Side-chain variants of a minibinder against an NHP2-like protein 1 homolog

The binder covers a surface of a eukaryotic NHP2-like protein 1 homolog where a helix bearing exposed leucines and acidic residues lies beside an N-terminal loop and the C-terminal end of the chain. The binder is a 64-residue protein of three helices. Every structure and outcome described here reflects how a structure prediction model sees the interface, and none comes from an experiment.

Target sequence: MTEEVNPKAFPLADAQLTAKIMNLLQQALNYNQLRKGANEATKTLNRGLADIVVLAGDAEPIEILLHLPLLCEDKNVPYVFVRSKQALGRACGVSRPIVACSVTTNEGSQLKSQITSIQQEIERLLV

Starting binder sequence: SRAERVFRKMYRQYRRHGLLDILREVLEYRGAIGERRVNDPEASEGERRKYELMIMAREFIRQQ

This is the structural model for those sequences.
Amino acid sequence: MTEEVNPKAFPLADAQLTAKIMNLLQQALNYNQLRKGANEATKTLNRGLADIVVLAGDAEPIEILLHLPLLCEDKNVPYVFVRSKQALGRACGVSRPIVACSVTTNEGSQLKSQITSIQQEIERLLV
Amino acid sequence: SRAERVFRKMYRQYRRHGLLDILREVLEYRGAIGERRVNDPEASEGERRKYELMIMAREFIRQQ
């Protein structure tokens, strides 16, 4: 059992940030602010609706995700890899693996402060 | 341009983290995809802009 994630999965959240991200995703699902899948994340980015994009570093092949970091940078949207597509799927409320998802913007959302806090933590990974 | 600012930001971040070889590999791969698909008549304007960005990123990294 190899614990190392593909080095292309940059930036990678540590365990504490991963736990915060997973909690946010579960709440985003409940508030209908979660879109699941790489294609859905791409759509939300192109529409200017994405506040955070979360990717799975154990996606196979990881190359299916690698347009998303570039797109996120172009749209100035924070993005981060977590280690496990299985854990990401569970946080998204499904029993299958999920390799990418996005938290969507909602100006009236109760999640605003949590989203902002996680955005700031992700941006610090790149300093 | 804005695209160049994005690419320079990514370059500094990957360099700071010792990951420039990874960045080159990623941008070479995405640029190849962009070149294959940028002239697809079925591509939307948004998709075409995405492919153009990928091509420009590859050109940027090749000049570094």

In the starting design, binder helix 1 lays V6, F7 and M10 over target L70, E73 and D74, and its K9 forms a salt bridge with target E73. Further along, binder Q13, R16 and H17 meet the target's C-terminal residues, L125 to V127, while binder Y14, H17 and L19 gather around target F10. Helix 2 runs from target P7 and K8 toward target E63, L66 and H67, and helix 3 rests on target H67, L70 and D74.

Each round applies one or more swaps to the working design, meaning the best binder so far, and is judged against it. Swaps always refer to binder positions.

Round 1. Q13K/G46D scores far above the starting design. Binder Q13 only rests against target L126, whereas K13 keeps that contact and adds a salt bridge to target E73, which binder K9 gives up. On helix 3, D46 reaches target N46, where the glycine had no lasting contact. Binder M10 also gains contact with target P69, and binder H17 hydrogen-bonds to the backbone of target L126. Lysine plausibly suits a site that lies between a leucine and a carboxylate, but the gain cannot be divided between the swaps. Both are carried forward in the working design.

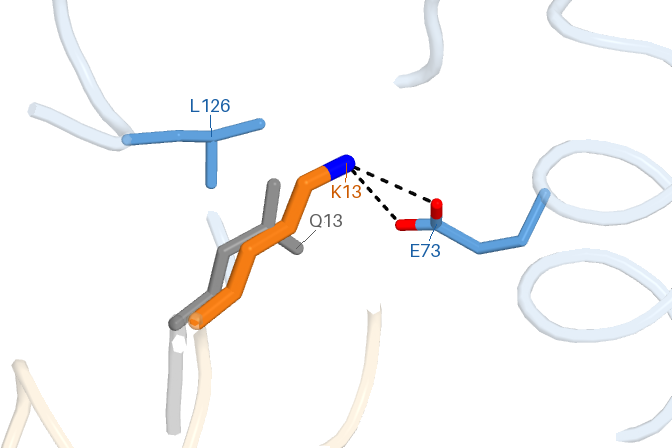
Q13K beside target E73 and L126, with the old side chain in gray, the new one in orange and target residues in blue. Throughout, dashed lines are the polar contacts of just the one model drawn; the text follows the consensus of the predictions, so the two can differ.

Round 2. With V26R, computed binding goes down sharply. Binder V26, on helix 2, sits against target K8 and L66, and the arginine variant cannot be placed on the target with confidence. A long, positively charged side chain is probably a poor substitute for a compact nonpolar one next to a leucine and a lysine. The working design keeps V26.

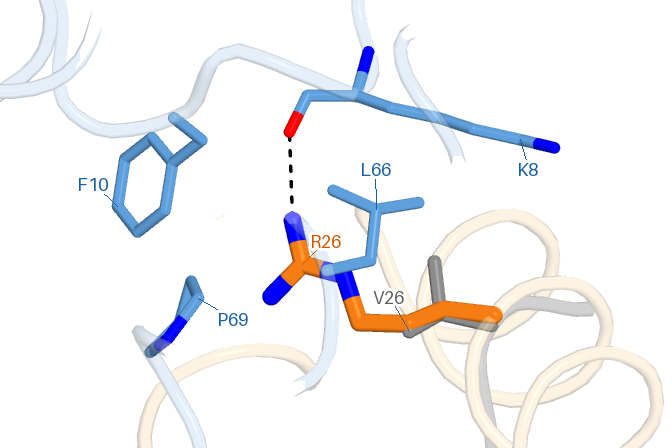
V26R with target K8, F10, L66 and P69.

Round 3. Y14F/D46E is computed to be strongly unfavorable. In the working design, binder Y14 touches target F10 and binder D46 touches target N46, but the variant has no reliable bound arrangement from which to read new contacts. One swap removes a hydroxyl and the other lengthens an acidic side chain by a methylene. This round alone cannot tell which matters, and neither is kept.

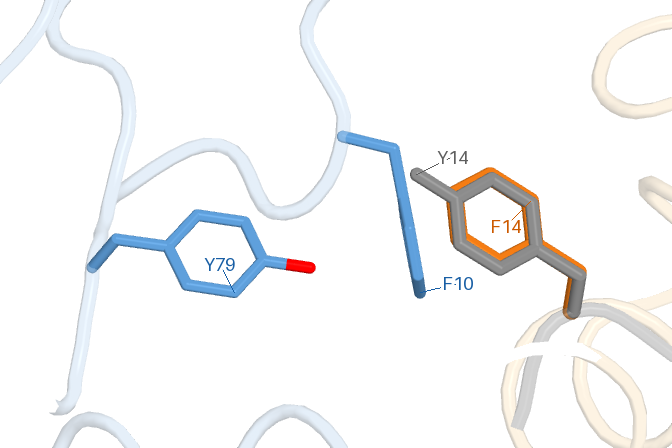
Y14F near target F10 and Y79.

Round 4. I22F scores far below the working design. The isoleucine on helix 2 lies against P7 and K8 in the target's N-terminal loop, and with phenylalanine there the docking becomes uncertain. Since both side chains are hydrophobic, shape is the likelier cause: a broad, rigid ring may not fit where the branched aliphatic group does. I22 stays.

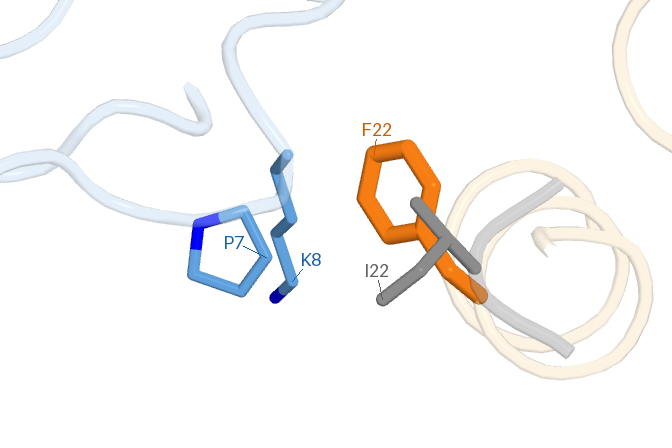
I22F next to target P7 and K8.

Round 5. H17L sends computed binding steeply down. Binder H17, at the end of helix 1, contacts target F10 and L126 and hydrogen-bonds to the L126 backbone. The leucine variant yields no trustworthy model of the complex. Leucine offers nonpolar surface but has neither a flat ring nor a side-chain hydrogen bond to give, which suggests that this site needs more than hydrophobic bulk. The histidine is retained.

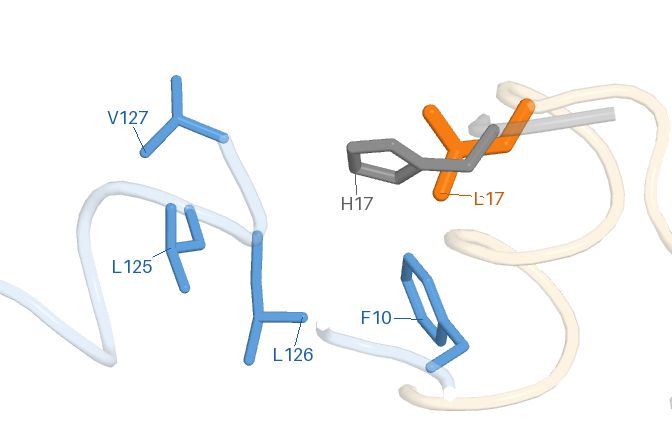
H17L, laid onto the earlier design's pose, with target F10, L125, L126 and V127.

Round 6. The pair K9R/A57G is computed to be unfavorable by a wide margin. Binder K9 only grazes target N76, while R9 forms a salt bridge with target E73 and a hydrogen bond to its backbone. On helix 3, however, G57 loses the contact that alanine makes with target L70. Binder M10 also lets go of target P69, and binder H17 loses its hydrogen bond to the target L126 backbone. Glycine may loosen the helix and its packing, or R9 may compete with binder K13 for the same carboxylate, and the two effects cannot be separated here. Despite the new polar contacts, both swaps are dropped.

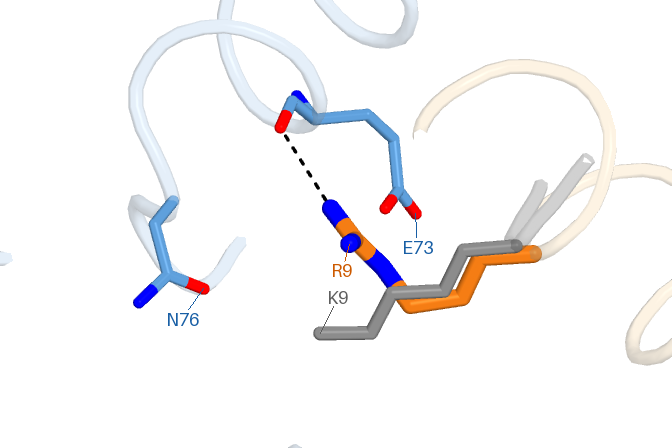
K9R with target E73 and N76.

Round 7. Y14F, now on its own, scores far below the working design. Tyrosine at this helix 1 position leans on target F10, and although phenylalanine preserves the ring, the variant has no well-defined position on the target. Removing the hydroxyl is therefore enough for a loss like that of round 3, which leaves the effect of D46E unknown. The contacts do not explain why the hydroxyl matters. Y14 remains.

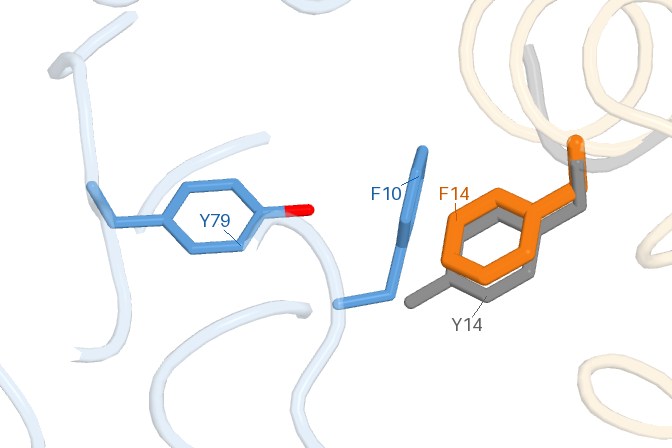
Y14F shown with target F10 and Y79.

Round 8. Computed binding goes down with K13R. Like the lysine, R13 pairs with target E73 and touches target L126, and it also reaches target F10 and hydrogen-bonds to the L126 backbone. Meanwhile binder H17 loses both its packing and its hydrogen bond with target L126, and bonds to the backbone of target V127 instead. The larger guanidinium group seems to gain its contacts at its neighbor's expense, so a residue that looks better connected need not improve the whole interface. The working design keeps K13.

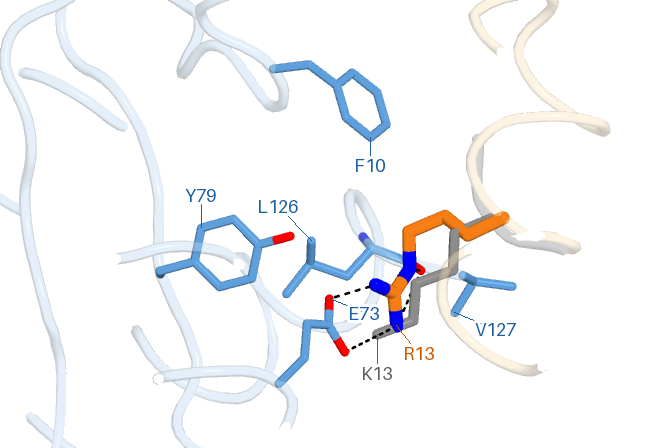
K13R among target F10, E73, Y79, L126 and V127.

Round 9. D46Y is computed to be highly unfavorable. Both aspartate and tyrosine at this helix 3 position contact target N46, so the contacts offer little explanation. The target has a lysine nearby, K43, and a small acidic group may suit those surroundings better than a bulky neutral ring, although no salt bridge is seen. Binder D46 is kept.

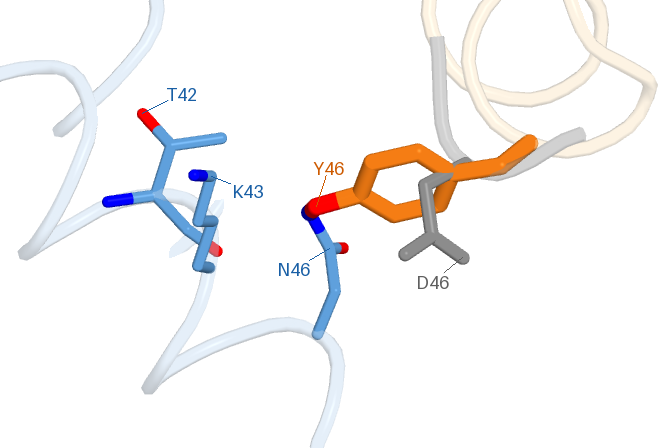
Binder swap D46Y beside target T42, K43 and N46.

Round 10. The M10K variant scores far below the working design. Binder M10 extends from the middle of helix 1 onto target P69, L70 and E73, and with lysine the prediction does not settle on a credible complex. Target E73 might look like a partner for the new charge, but binder K13 already pairs with it. The likely cost is burying an ammonium group against proline and leucine. M10 stays in place.

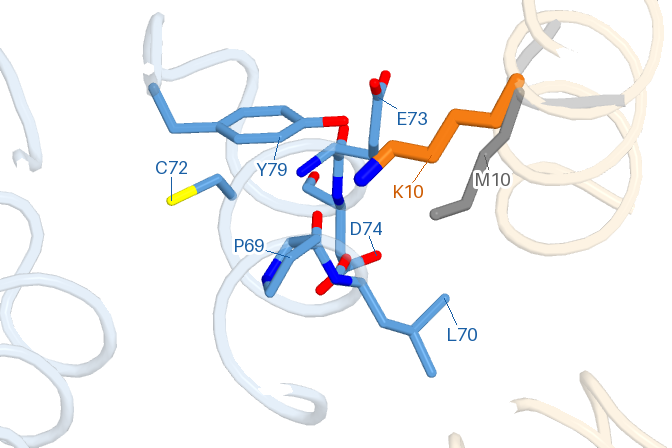
M10K, superimposed on the earlier design's pose, with target P69, L70, E73 and neighboring residues.

Round 11. Y29F leaves computed binding about the same. Either ring at this helix 2 position rests against target E63, so the hydroxyl appears to add little, in contrast to that of binder Y14. With no clear gain, the swap is not adopted.

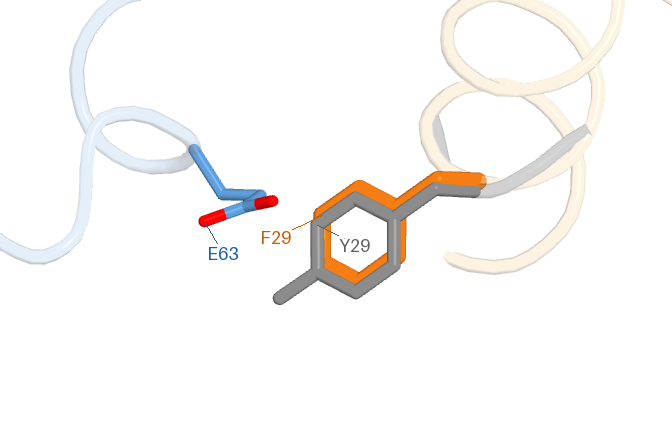
Y29F next to target E63.

Round 12. With R16M, computed binding goes far down. Binder R16, near the end of helix 1, hydrogen-bonds to the backbone of target L126 and lies along target V127. No dependable placement emerges for the methionine variant. Methionine is long and flexible, but its side chain cannot donate that bond, and it lacks a positive charge that may complement the end of the target chain. The arginine is retained.

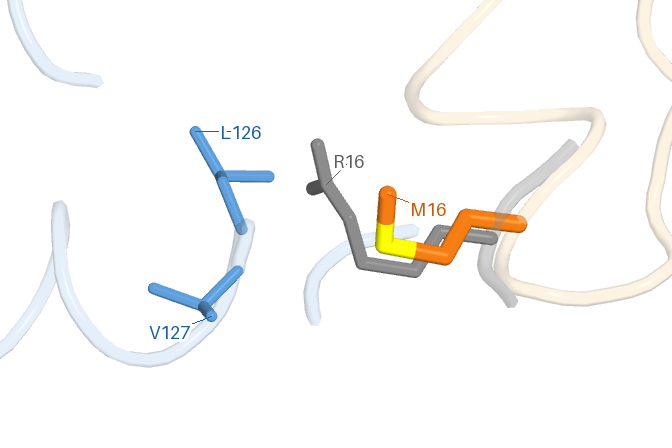
R16M with target L126 and V127.

Round 13. V6L is computed to be very unfavorable. Binder V6, early in helix 1, fits against target E73 and D74, and the leucine variant's binding mode is left unresolved. Leucine adds only one carbon but reaches further from the backbone, so the helices may approach too closely here to accommodate it. V6 is kept.

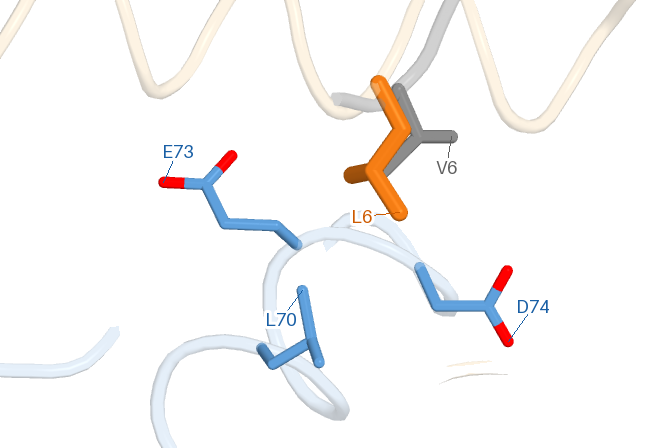
V6L near target L70, E73 and D74.

Round 14. E25I/D46N scores far below the working design. Binder E25, on helix 2, lies against target K8 and forms a salt bridge with it, while binder D46 meets target N46. The variant's contacts are too uncertain to read. Each swap removes a negative charge, and isoleucine cannot pair with lysine, but either change or both could be responsible. Neither is carried forward.

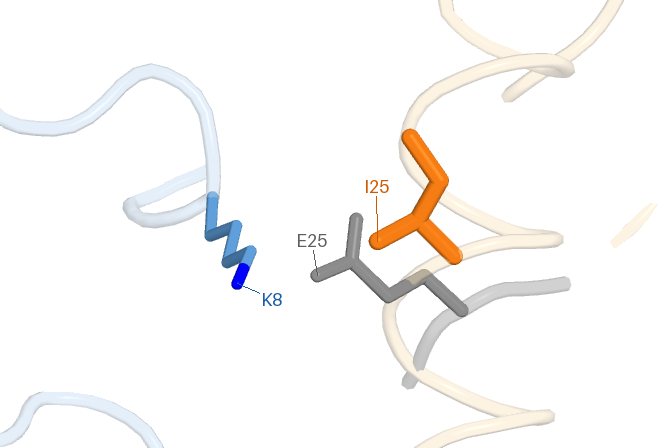
E25I beside target K8.

Round 15. L53K brings computed binding down by a large margin. Binder L53, on helix 3, covers target L70 and D74, and the lysine variant finds no convincing fit. As in round 10, a nearby acidic residue does not appear to compensate for putting a charge into the nonpolar cluster around target L70. The leucine stays.

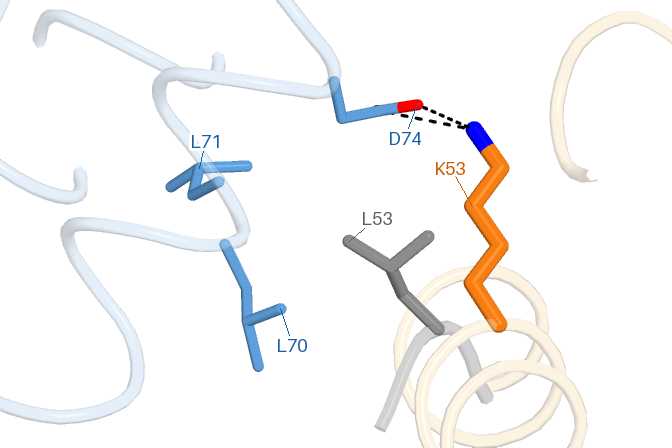
L53K with target L70, L71 and D74.

Round 16. Y29G is computed to be strongly favorable. Glycine gives up the tyrosine's contact with target E63 and makes no stable one of its own, and binder R30 stops touching target H67. These losses do not by themselves explain the gain. Since tyrosine and phenylalanine fare alike, one possibility is that any large ring here crowds target E63 or keeps it from water. G29 enters the working design.

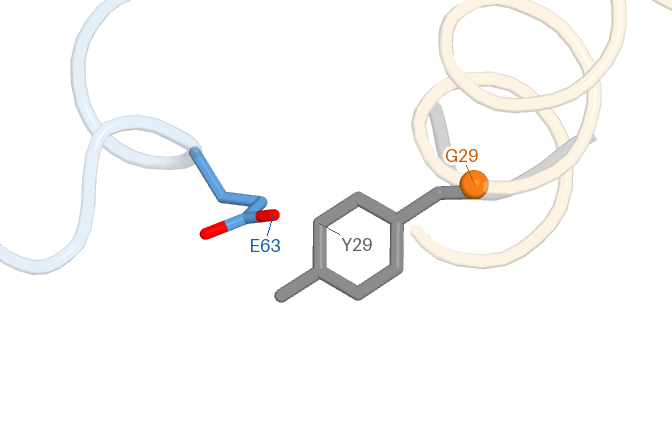
Y29G shown with target E63.

Round 17. R30L scores far above the working design. Binder R30, on helix 2, hydrogen-bonds to the backbone of target E63 and touches target E63 and L66. Leucine leaves E63 and settles against target L66, H67 and L70, while binder M54 loses its contact with target H67. A nonpolar side chain probably matches this leucine-rich patch well enough to outweigh the lost hydrogen bond. The swap is kept.

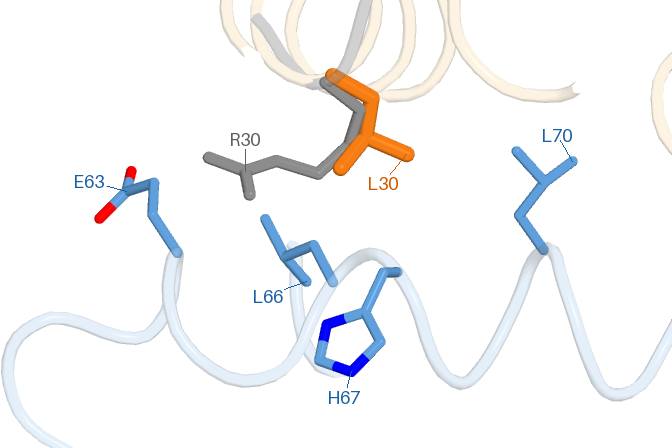
R30L among target E63, L66, H67 and L70.

The best design of the series is Q13K/Y29G/R30L/G46D. It scores far above the starting design, and its interface is predicted with confidence.

Final binder sequence: SRAERVFRKMYRKYRRHGLLDILREVLEGLGAIGERRVNDPEASEDERRKYELMIMAREFIRQQ

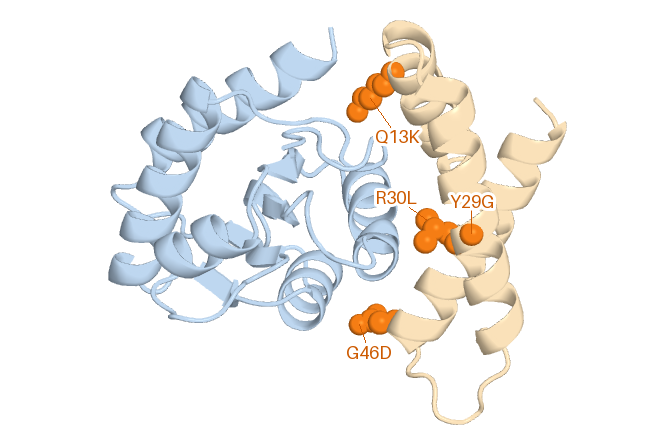
The whole final complex, with the target in pale blue, the binder in pale orange and the side chains that differ from the start as orange spheres.

Against this target, the predictions favor a nonpolar center over target L66 and L70. In the final model, binder F7, M10, L30, L53, M54 and A57 surround target L70, and binder V26 and L30 cover target L66. Positive charge is best avoided at binder positions 10, 26, 30 and 53, even where an acidic target residue is close. Size also appears to count, since valine is preferred to leucine at position 6 and isoleucine to phenylalanine at position 22. At position 29, glycine is favored over an aromatic ring despite making no lasting contact.

Around target F10 and the C-terminus, the predictions favor side chains that combine packing with a polar group: tyrosine at binder position 14, and arginine at 16 and histidine at 17 to bond with the target backbone. Lysine is preferred to arginine at position 13, where it links target E73 and L126. Elsewhere on the rim, aspartate is favored over tyrosine at binder position 46. The final model also pairs binder E25 with target K8 and binder R2 with target D74, though neither salt bridge is tested alone. Overall, computed binding is best with closely fitting hydrophobic side chains in the middle and polar ones at the edge that leave their neighbors' contacts intact.